# Redesigning a nanobody against a Spirochaetota PIN domain protein

The target, a PIN domain protein from Spirochaetota: MSFEIESKLLIQEQIKKGYFNLVWSFILDFENEENPYEDIKESVKNWKKISKEFVQPEDVIRIKANELRKKYGFGAKDSLHISCALYSQCDYLLTTDKKMIKKGLSLNHIKILNPIQFVAQMEEENDQ

The starting nanobody, numbered sequentially along its chain: QVQLQESGGGLVQAGGSLRLSCAASGNISDIYNTGWYRQAPGKERELVASIFFGGRTNYADSVKGRFTISRDNAKNTVYLQMNSLKPEDTAVYYCAASPRYYGRNRRYNEDDIDYWGQGTQVTVSS

Predicted complex (target, then binder):
Amino acid sequence: MSFEIESKLLIQEQIKKGYFNLVWSFILDFENEENPYEDIKESVKNWKKISKEFVQPEDVIRIKANELRKKYGFGAKDSLHISCALYSQCDYLLTTDKKMIKKGLSLNHIKILNPIQFVAQMEEENDQ
Amino acid sequence: QVQLQESGGGLVQAGGSLRLSCAASGNISDIYNTGWYRQAPGKERELVASIFFGGRTNYADSVKGRFTISRDNAKNTVYLQMNSLKPEDTAVYYCAASPRYYGRNRRYNEDDIDYWGQGTQVTVSS
């Protein structure tokens, strides 16, 4: 079992217990509907089931996403993901996309982390 | 640059209502937080209400239940509906906007405001 899978399961349990609010979005649904592997598609749907909020398409999201593309060079889908997270005033955006994480280090906005990084950060904060 | 234009101020009797408007122009896509501050004579400027890019709102305790902030994205306009007005609400009301993003764990304050309107007078007579 990979370390990343264990981190995802821990994060899901923390969300279920109410320690974090998970925000889901229309772009996550769109990407999952394109997934040809039903076991992966169903696993992603389990994340949606525990979310507290759902971001719908809005013109201001598209406009902000276009600004992110122009300013920081994110791809179109990545810019939409970030814009949705900004729109919902998220503290973190979780991804396994290493390029997105690296490019996100230049942002003064939201922290873009993978699940392992996020768990490590939560453990540091909980030691207080 | 962002320009903010207030309107809707005026004289009203206690118990009445007013609706302030703040129309934004310029590089408005840079704005994350828009709100209303007020300053009564001899007092410090204070936050009244704010609305975040995604719609979350915040209110001063003194106006909760009486004032409602809202936004019309198509018109790039933020509104403050002020009901059950009291003489203590008499002040110059300023529209304010910030290009700074903070997650839900951090709060905006007056030092984070980069853009101010010119102010509109609200006077509530007894």
């Amino acid at each position: 079992m990979s370390f990343e899978i264990e981190s995802k399961l821990l994060i899901q349990e923390q969300i279920k217990k109410g320690y974090f609010n998970l925000v889901w979005s229309f772009i996550l649904d769109f990407e999952n509907e394109e997934n040809p592997y039903e076991d992966i598609k169903e696993s992603v749907k389990n994340w949606k089931k525990i979310s507290k909020e759902f971001v719908q398409p809005e013109d201001v999201i598209r406009i902000k996403a276009n600004e992110l593309r122009k300013k920081y060079g994110f791809g179109a889908k990545d810019s939409l993901h970030i814009s949705c997270a900004l729109y919902s005033q998220c503290d973190y955006l979780l991804t396994t996309d290493k390029k997105m994480i690296k490019k996100g280090l230049s942002l003064n906005h939201i922290k873009i982390l993978n699940p392992i990084q996020f768990v490590a950060q939560m453990e540091e904060e909980n030691d207080q | 640059q962002v320009q903010l234009q207030e309107s809707g101020g005026g004289l009203v009797q206690a118990g009445g209502s007013l609706r302030l408007s703040c129309a934004a122009s310029g590089n408005i896509s840079d704005i994350y937080n828009t709100g209303w501050y007020r300053q009564a004579p001899g007092k410090e400027r204070e936050l009244v209400a704010s609305i975040f890019f995604g719609g979350r709102t915040n209110y001063a305790d003194s106006v909760k239940g009486r004032f409602t902030i809202s936004r019309d994205n198509a018109k790039n306009t933020v509104y403050l509906q002020m009901n059950s007005l009291k003489p203590e609400d008499t002040a110059v009301y300023y529209c304010a906007a910030s290009p700074r993003y903070y997650g839900r764990n951090r709060r905006y304050n007056e030092d984070d405001i980069d853009y101010w309107g010119q102010g509109t007078q609200v006077t509530v007579s007894s």

Every structure and outcome here reflects how a prediction model sees the interface, and none comes from an experiment.

## Serine in place of Gly54, arginine in place of Tyr101

The nanobody's Gly54, in CDR2, grazes target Tyr87. Its Tyr101, in CDR3, lies against target Leu86, Gln89, His109 and Ile110 and hydrogen-bonds to the Cys90 backbone. The candidate comes out far behind in the prediction, with no reliable pose. Arginine may suit that partly hydrophobic patch poorly. The starting design remains the template, the best so far and the basis for further mutations.

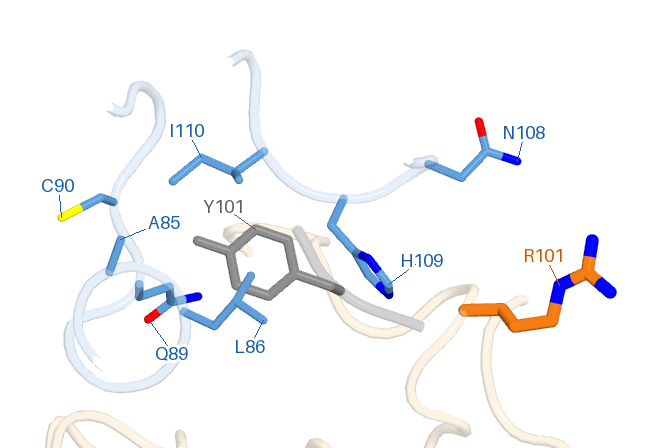
Arginine in place of Tyr101, overlaid on the template's pose near Leu86 and His109, with the old side chain gray, the new orange and target residues blue. These views use one predicted model apiece and draw its polar contacts as dashes; the text follows the consensus of the predictions, so the two can differ.

## Tyrosine in place of Phe53, glutamine in place of Gly103

The binder's Phe53 rests on target Val60, Lys64, Leu86 and Tyr87, while Gly103 skims target Gln89, Cys90 and Asp91. This pair falls far behind, without a dependable placement. Either the added hydroxyl or the bulkier loop could be responsible.

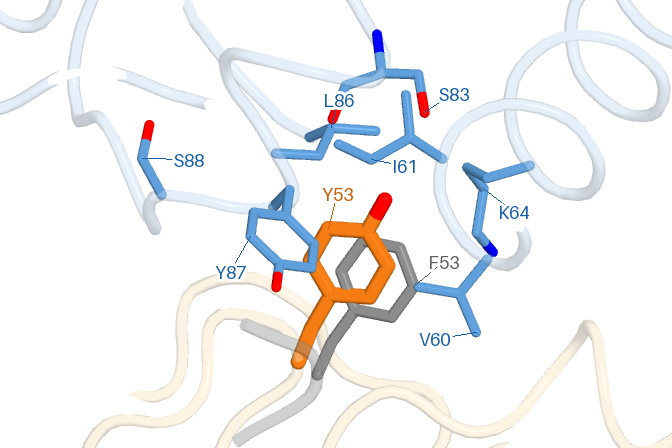
Tyrosine in place of Phe53, overlaid on the template's pose beside target Leu86 and Tyr87.

## Lysine in place of Ser29, histidine in place of Gly103

Ser29, in CDR1, hydrogen-bonds to target Glu67 and, through its backbone, Lys64; Gly103 sits lightly against target residues 89–91. The prediction puts the candidate far behind and cannot place it securely. Perhaps position 103 tolerates no side chain, though the lysine is equally suspect.

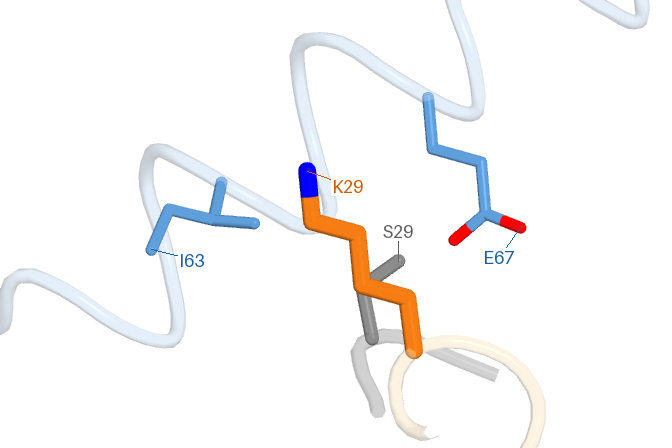
Lysine in place of Ser29, near target Ile63 and Glu67.

## Lysine in place of Phe52, leucine in place of Phe53

These CDR2 rings cover target Gln89 and the Leu86–Tyr87 patch, respectively. The candidate ends far behind, its pose uncertain. Flat aromatic faces probably cover this surface better than the replacements can.

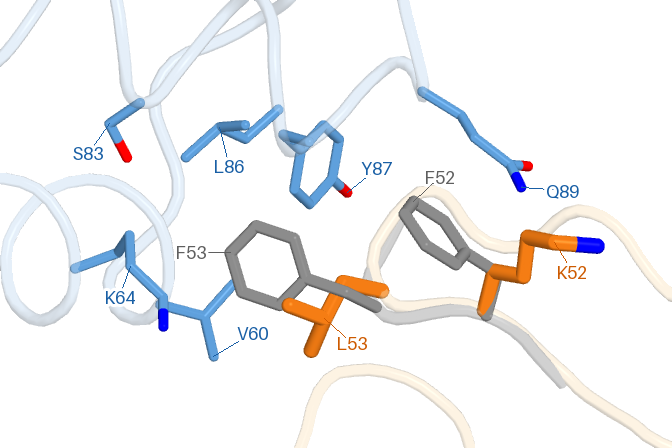
Lysine and leucine in place of Phe52 and Phe53, overlaid on the template's pose near target Tyr87 and Gln89.

## Tryptophan in place of Phe52, proline in place of Arg107

The binder's Phe52 leans on target Gln89, and Arg107 has no lasting contact. The candidate comes out far ahead in the prediction and becomes the template.

Trp52 keeps the Gln89 packing and adds hydrogen bonding to the backbone of target Leu86 and Tyr87, plausibly through the indole NH that phenylalanine lacks. Pro107 makes no steady contact but could stiffen CDR3, so the credit cannot be assigned. Elsewhere, binder Tyr32 gains a hydrogen bond to target His109, and framework Asn73 leaves target Val60.

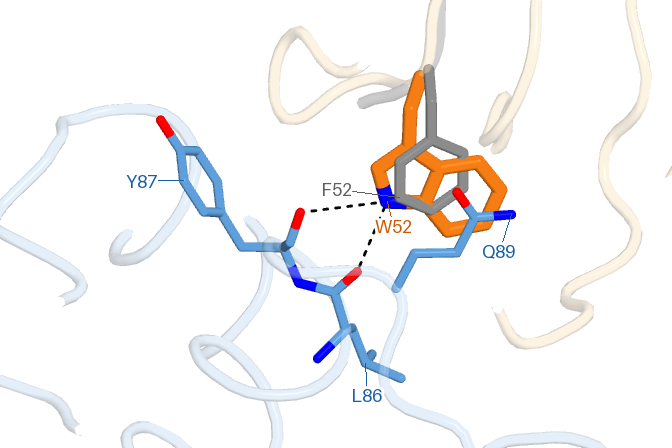
Tryptophan in place of Phe52, with target Leu86, Tyr87 and Gln89.

## Arginine in place of Gly54, phenylalanine in place of Asn105

Gly54 now makes a backbone hydrogen bond to target Tyr87, and Asn105 packs and hydrogen-bonds with target Asp91. These mutations land far behind, with no trustworthy pose. Arginine may crowd CDR2, and phenylalanine cannot reproduce the amide's hydrogen bond.

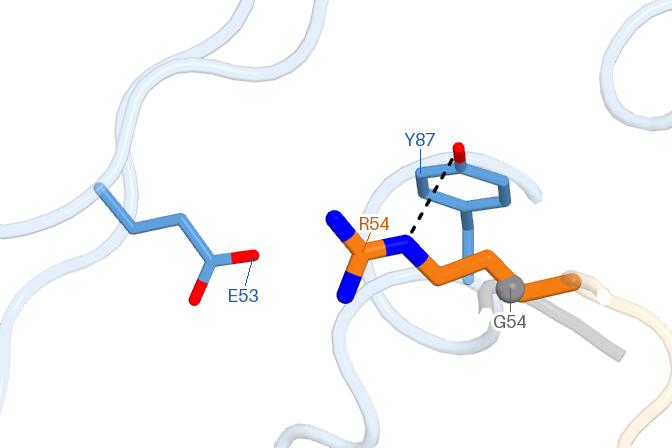
Arginine in place of Gly54, near target Glu53 and Tyr87.

## Aspartate in place of Ser29, isoleucine in place of Phe53, leucine in place of Gly103

Ser29 bonds to target Lys64 and Glu67, Phe53 contacts target Lys64, Leu86 and Tyr87, and Gly103 brushes residues 89–91. Far behind is where this candidate finishes, without a settled pose. Losing the ring or the glycine could explain it.

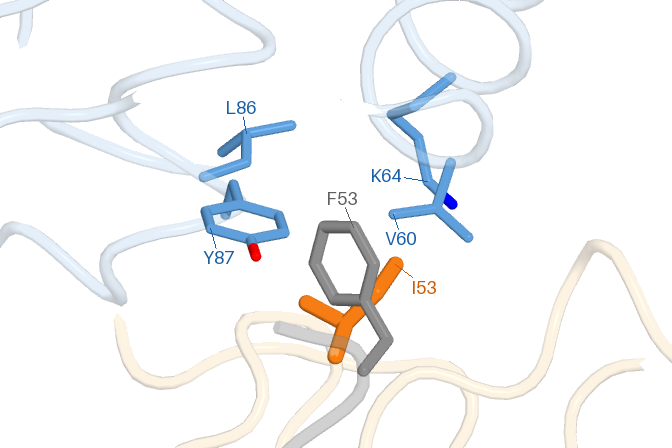
Isoleucine in place of Phe53, overlaid on the template's pose near target Leu86 and Tyr87.

## Aspartate in place of Ser29, asparagine in place of Pro99, glutamine in place of Arg100

Of these binder residues, only Ser29 steadily engages the target, at Lys64 and Glu67. The candidate comes out ahead, and all three mutations enter the template.

Asp29 retains the backbone bond to Lys64 but loses the bond to Glu67. Asn99 and Gln100 make no stable contacts, and binder Phe53 slips off Lys64. The contacts do not explain the gain.

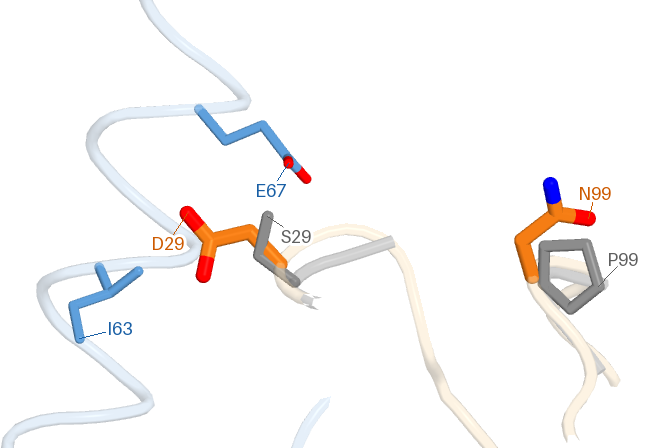
Aspartate in place of Ser29 and asparagine in place of Pro99, with target Ile63 and Glu67.

## Asparagine in place of Phe53, histidine in place of Gly54, phenylalanine in place of Tyr102

Phe53 covers target Leu86 and Tyr87, Gly54 just reaches Tyr87, and Tyr102's backbone bonds to target Gln89. The result is far behind the template, with no credible pose. Phenylalanine could keep that backbone bond, so the CDR2 mutations seem likelier causes.

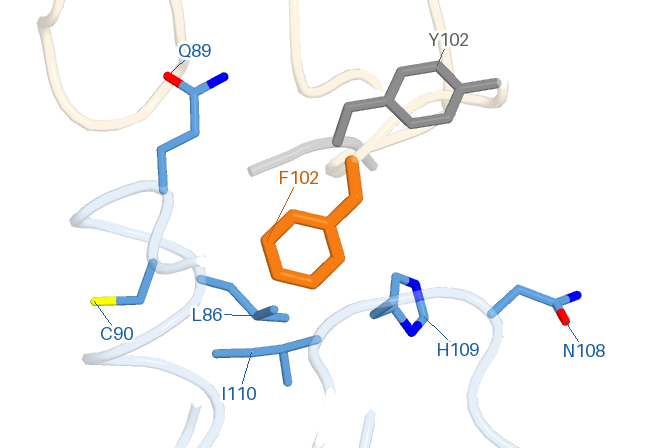
Phenylalanine in place of Tyr102, overlaid on the template's pose near target Gln89 and His109.

## Glycine in place of Arg56, aspartate in place of Tyr101

In this template, Arg56 only grazes target Glu53, Ser88 and Gln89, while Tyr101 spans the patch from Leu86 to Ile110. The candidate drops far behind.

Gly56 scarcely reaches Gln89, and Asp101 binds instead to target Asn108 and His109. CDR1 gains contacts, but binder Tyr102 and Arg104 lose backbone bonds to Gln89, and Arg104 loses its salt bridge to Glu53. The tyrosine ring may hold the neighboring loop in position.

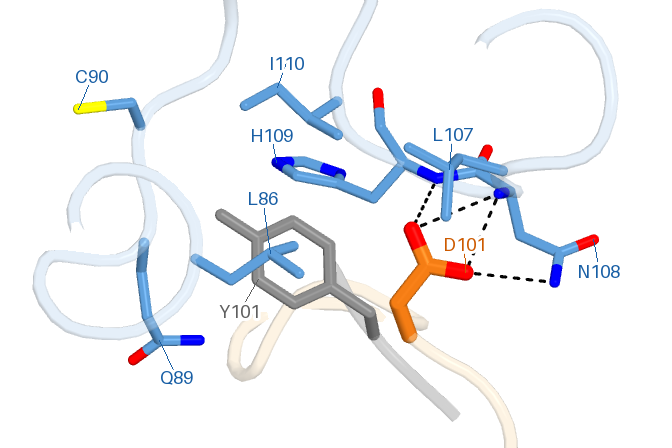
Aspartate in place of Tyr101, near target Asn108 and His109.

## Leucine in place of Phe53, glutamate in place of Tyr101, serine in place of Tyr102

The binder's Phe53 and Tyr101 both touch target Leu86, and Tyr102's backbone holds Gln89. The prediction leaves this candidate far behind and its position unresolved. Too much aromatic packing is probably lost.

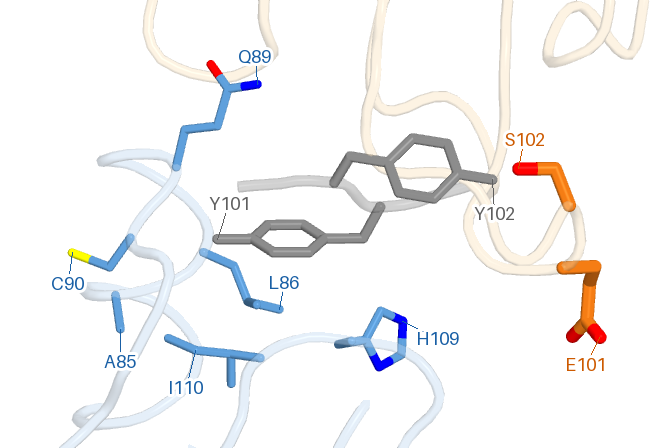
Glutamate and serine in place of Tyr101 and Tyr102, overlaid on the template's pose near target Leu86 and Gln89.

## Tryptophan in place of Tyr32, phenylalanine in place of Tyr101, histidine in place of Asn105

Tyr32 contacts target Lys64 and hydrogen-bonds to His109, Tyr101 bonds to the Cys90 backbone, and Asn105 to Asp91. The candidate trails far behind, lacking a firm pose. Both tyrosine hydroxyls disappear, suggesting that rings alone may not suffice.

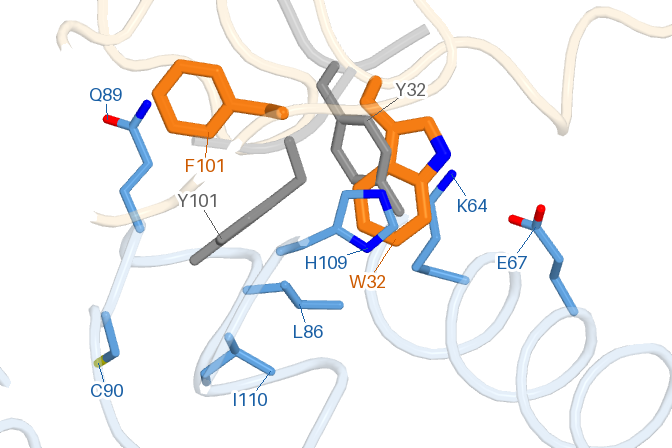
Tryptophan in place of Tyr32 and phenylalanine in place of Tyr101, near target Lys64, Cys90 and His109.

## Asparagine in place of Tyr32, valine in place of Gly54, tryptophan in place of Tyr101

Both binder tyrosines touch target His109, and Gly54 skims Tyr87. This combination comes out far behind, with no convincing placement. Asparagine may be too short, or valine and tryptophan too bulky.

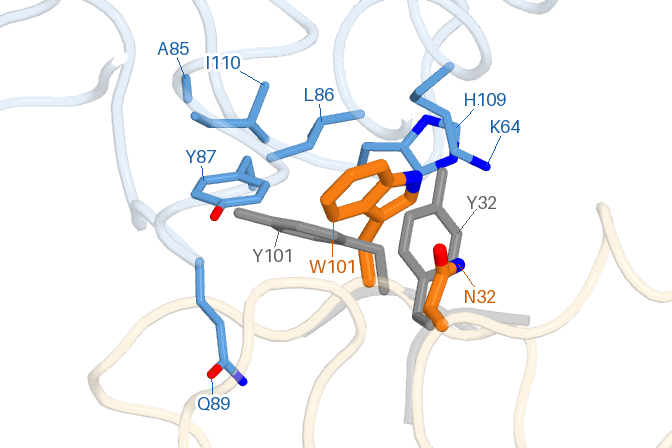
Asparagine in place of Tyr32 and tryptophan in place of Tyr101, overlaid on the template's pose near target Leu86 and His109.

## Tyrosine in place of Phe53, aspartate in place of Asn105

Phe53 lies on target Leu86 and Tyr87, and Asn105 bonds to target Asp91 through both side chain and backbone. The prediction places the candidate ahead, making it the template.

Tyr53 preserves the packing and adds a hydrogen bond to the Tyr87 backbone. Asp105 keeps its packing and backbone bond but loses the side-chain bond and brings negative charge near Asp91. In CDR1, Asp30 gains a salt bridge to target Lys64 as Tyr32 leaves it, and Asp29 packs against Glu67; binder Asn73 returns to Val60.

The new hydroxyl is a plausible contributor, though not isolated. Its earlier setback may reflect the accompanying Gln103, or the different template.

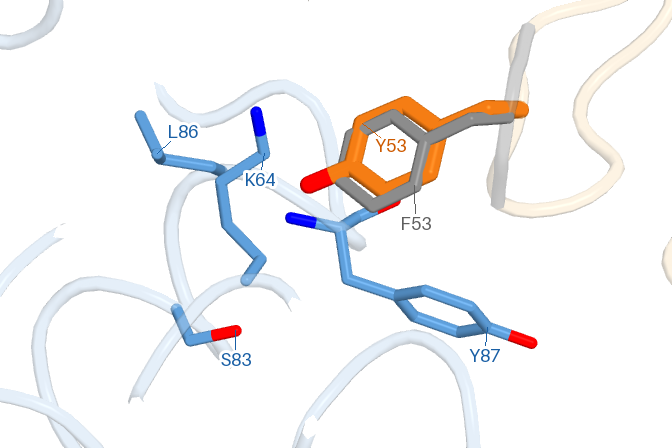
Tyrosine in place of Phe53, beside target Leu86 and Tyr87.

## Arginine in place of Tyr53, tryptophan in place of Tyr108

Tyr53 packs and hydrogen-bonds at target Leu86–Tyr87, whereas binder Tyr108 merely brushes Gln89. The candidate slides far behind. Arg53 hardly reaches Val60 and Tyr87, Trp108 finds no steady partner, and binder Asp29 loses Lys64 and Glu67. Removing the ring at 53 probably loosens this side of the interface.

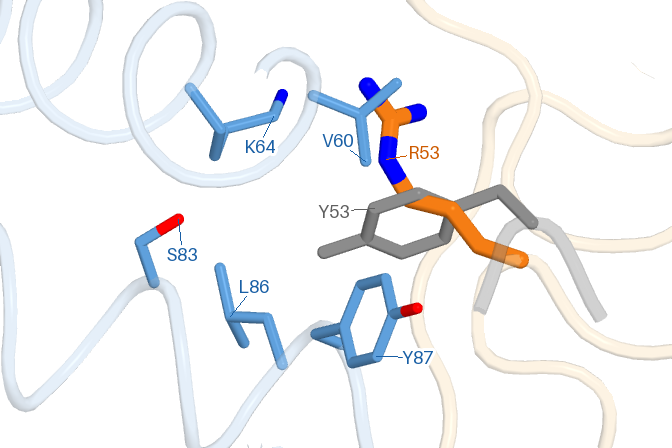
Arginine in place of Tyr53, near target Val60 and Tyr87.

## Serine in place of Tyr101, asparagine in place of Gly103

Tyr101 sits among target Leu86, Gln89, His109 and Ile110, with Gly103 skirting residues 89–91. The pair comes out far behind. Neither replacement holds a contact. Binder Tyr32 and Tyr53 gain packing on Lys64, but the Asp30 salt bridge and Tyr53's packing on Tyr87 vanish, suggesting that the nanobody shifts without its CDR3 anchor.

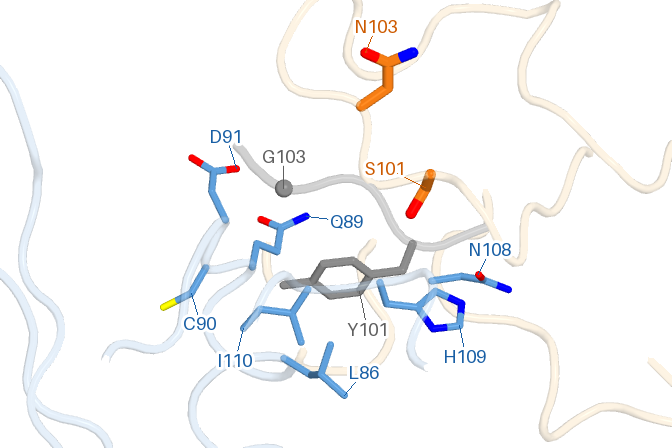
Serine in place of Tyr101 and asparagine in place of Gly103, near target Gln89 and Asp91.

## Arginine in place of Trp52, leucine in place of Tyr101, tyrosine in place of Arg104

All three binder residues pack against target Gln89. Arg104 also forms a salt bridge with Glu53 and hydrogen-bonds to Ser88, Gln89 and Asp91. The prediction ranks the candidate far behind and finds no reliable pose, probably because several anchors change together.

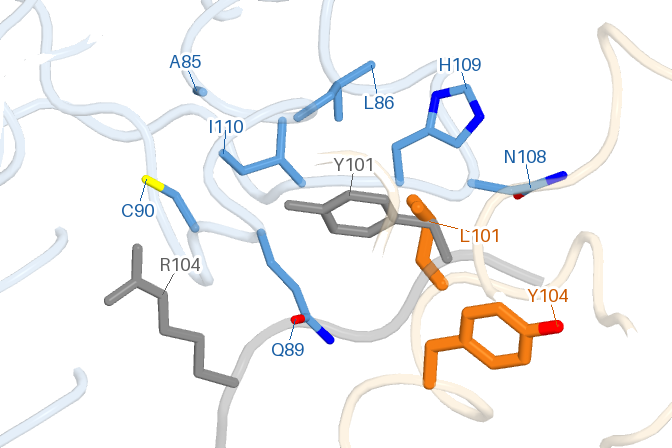
Leucine in place of Tyr101 and tyrosine in place of Arg104, overlaid on the template's pose near target Gln89 and Cys90.

## Asparagine in place of Asp30, aspartate in place of Tyr53, arginine in place of Gly103

Asp30 pairs with target Lys64 despite nearby Glu67, Tyr53 covers target Leu86 and Tyr87, and Gly103 grazes residues 89–91. This candidate finishes far behind, its placement doubtful. Losing the charge, ring or glycine could each contribute.

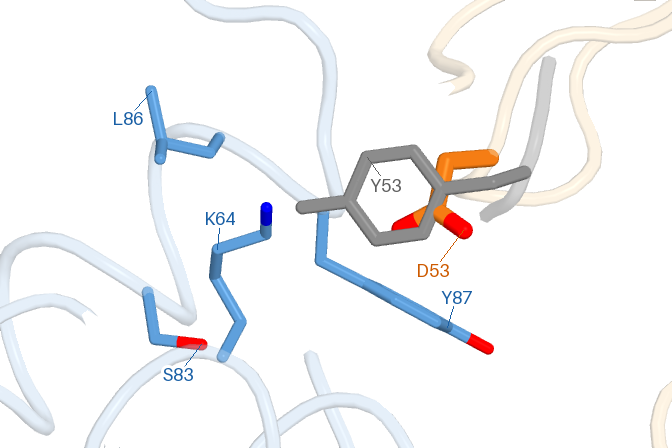
Aspartate in place of Tyr53, overlaid on the template's pose near target Leu86 and Tyr87.

## What this target wants from a binder

The best design carries Asp29, Trp52, Tyr53, Asn99, Gln100, Asp105 and Pro107. It comes out far ahead of the start, with a confidently predicted interface.

Its sequence: QVQLQESGGGLVQAGGSLRLSCAASGNIDDIYNTGWYRQAPGKERELVASIWYGGRTNYADSVKGRFTISRDNAKNTVYLQMNSLKPEDTAVYYCAASNQYYGRDRPYNEDDIDYWGQGTQVTVSS

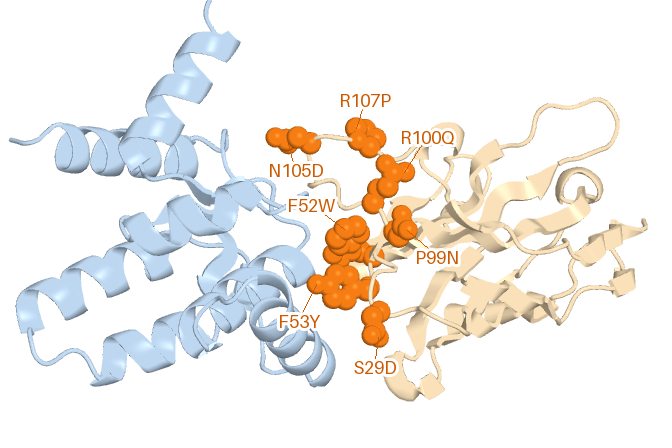
The final complex, with the target pale blue, the binder pale orange and the changed side chains as orange spheres.

The predictions favor aromatic side chains that also hydrogen-bond around target residues 86–90: tryptophan at binder position 52 and tyrosines at 53 and 101. Binder Tyr32 adds a bond to target His109. Arginines at 56 and 104 pair with target Glu53, Asp30 pairs with Lys64, and the backbone of binder residues 102, 104 and 105 grips target Gln89 and Asp91. Aspartates at 29 and 105 are tolerated beside the target's acids, without being shown to help.

The predictions argue against replacing Tyr101, removing the ring at 52 or 53, or adding side chains at Gly54 and Gly103. Every candidate that does so falls far behind, although each carries other mutations, so these cautions remain inferences.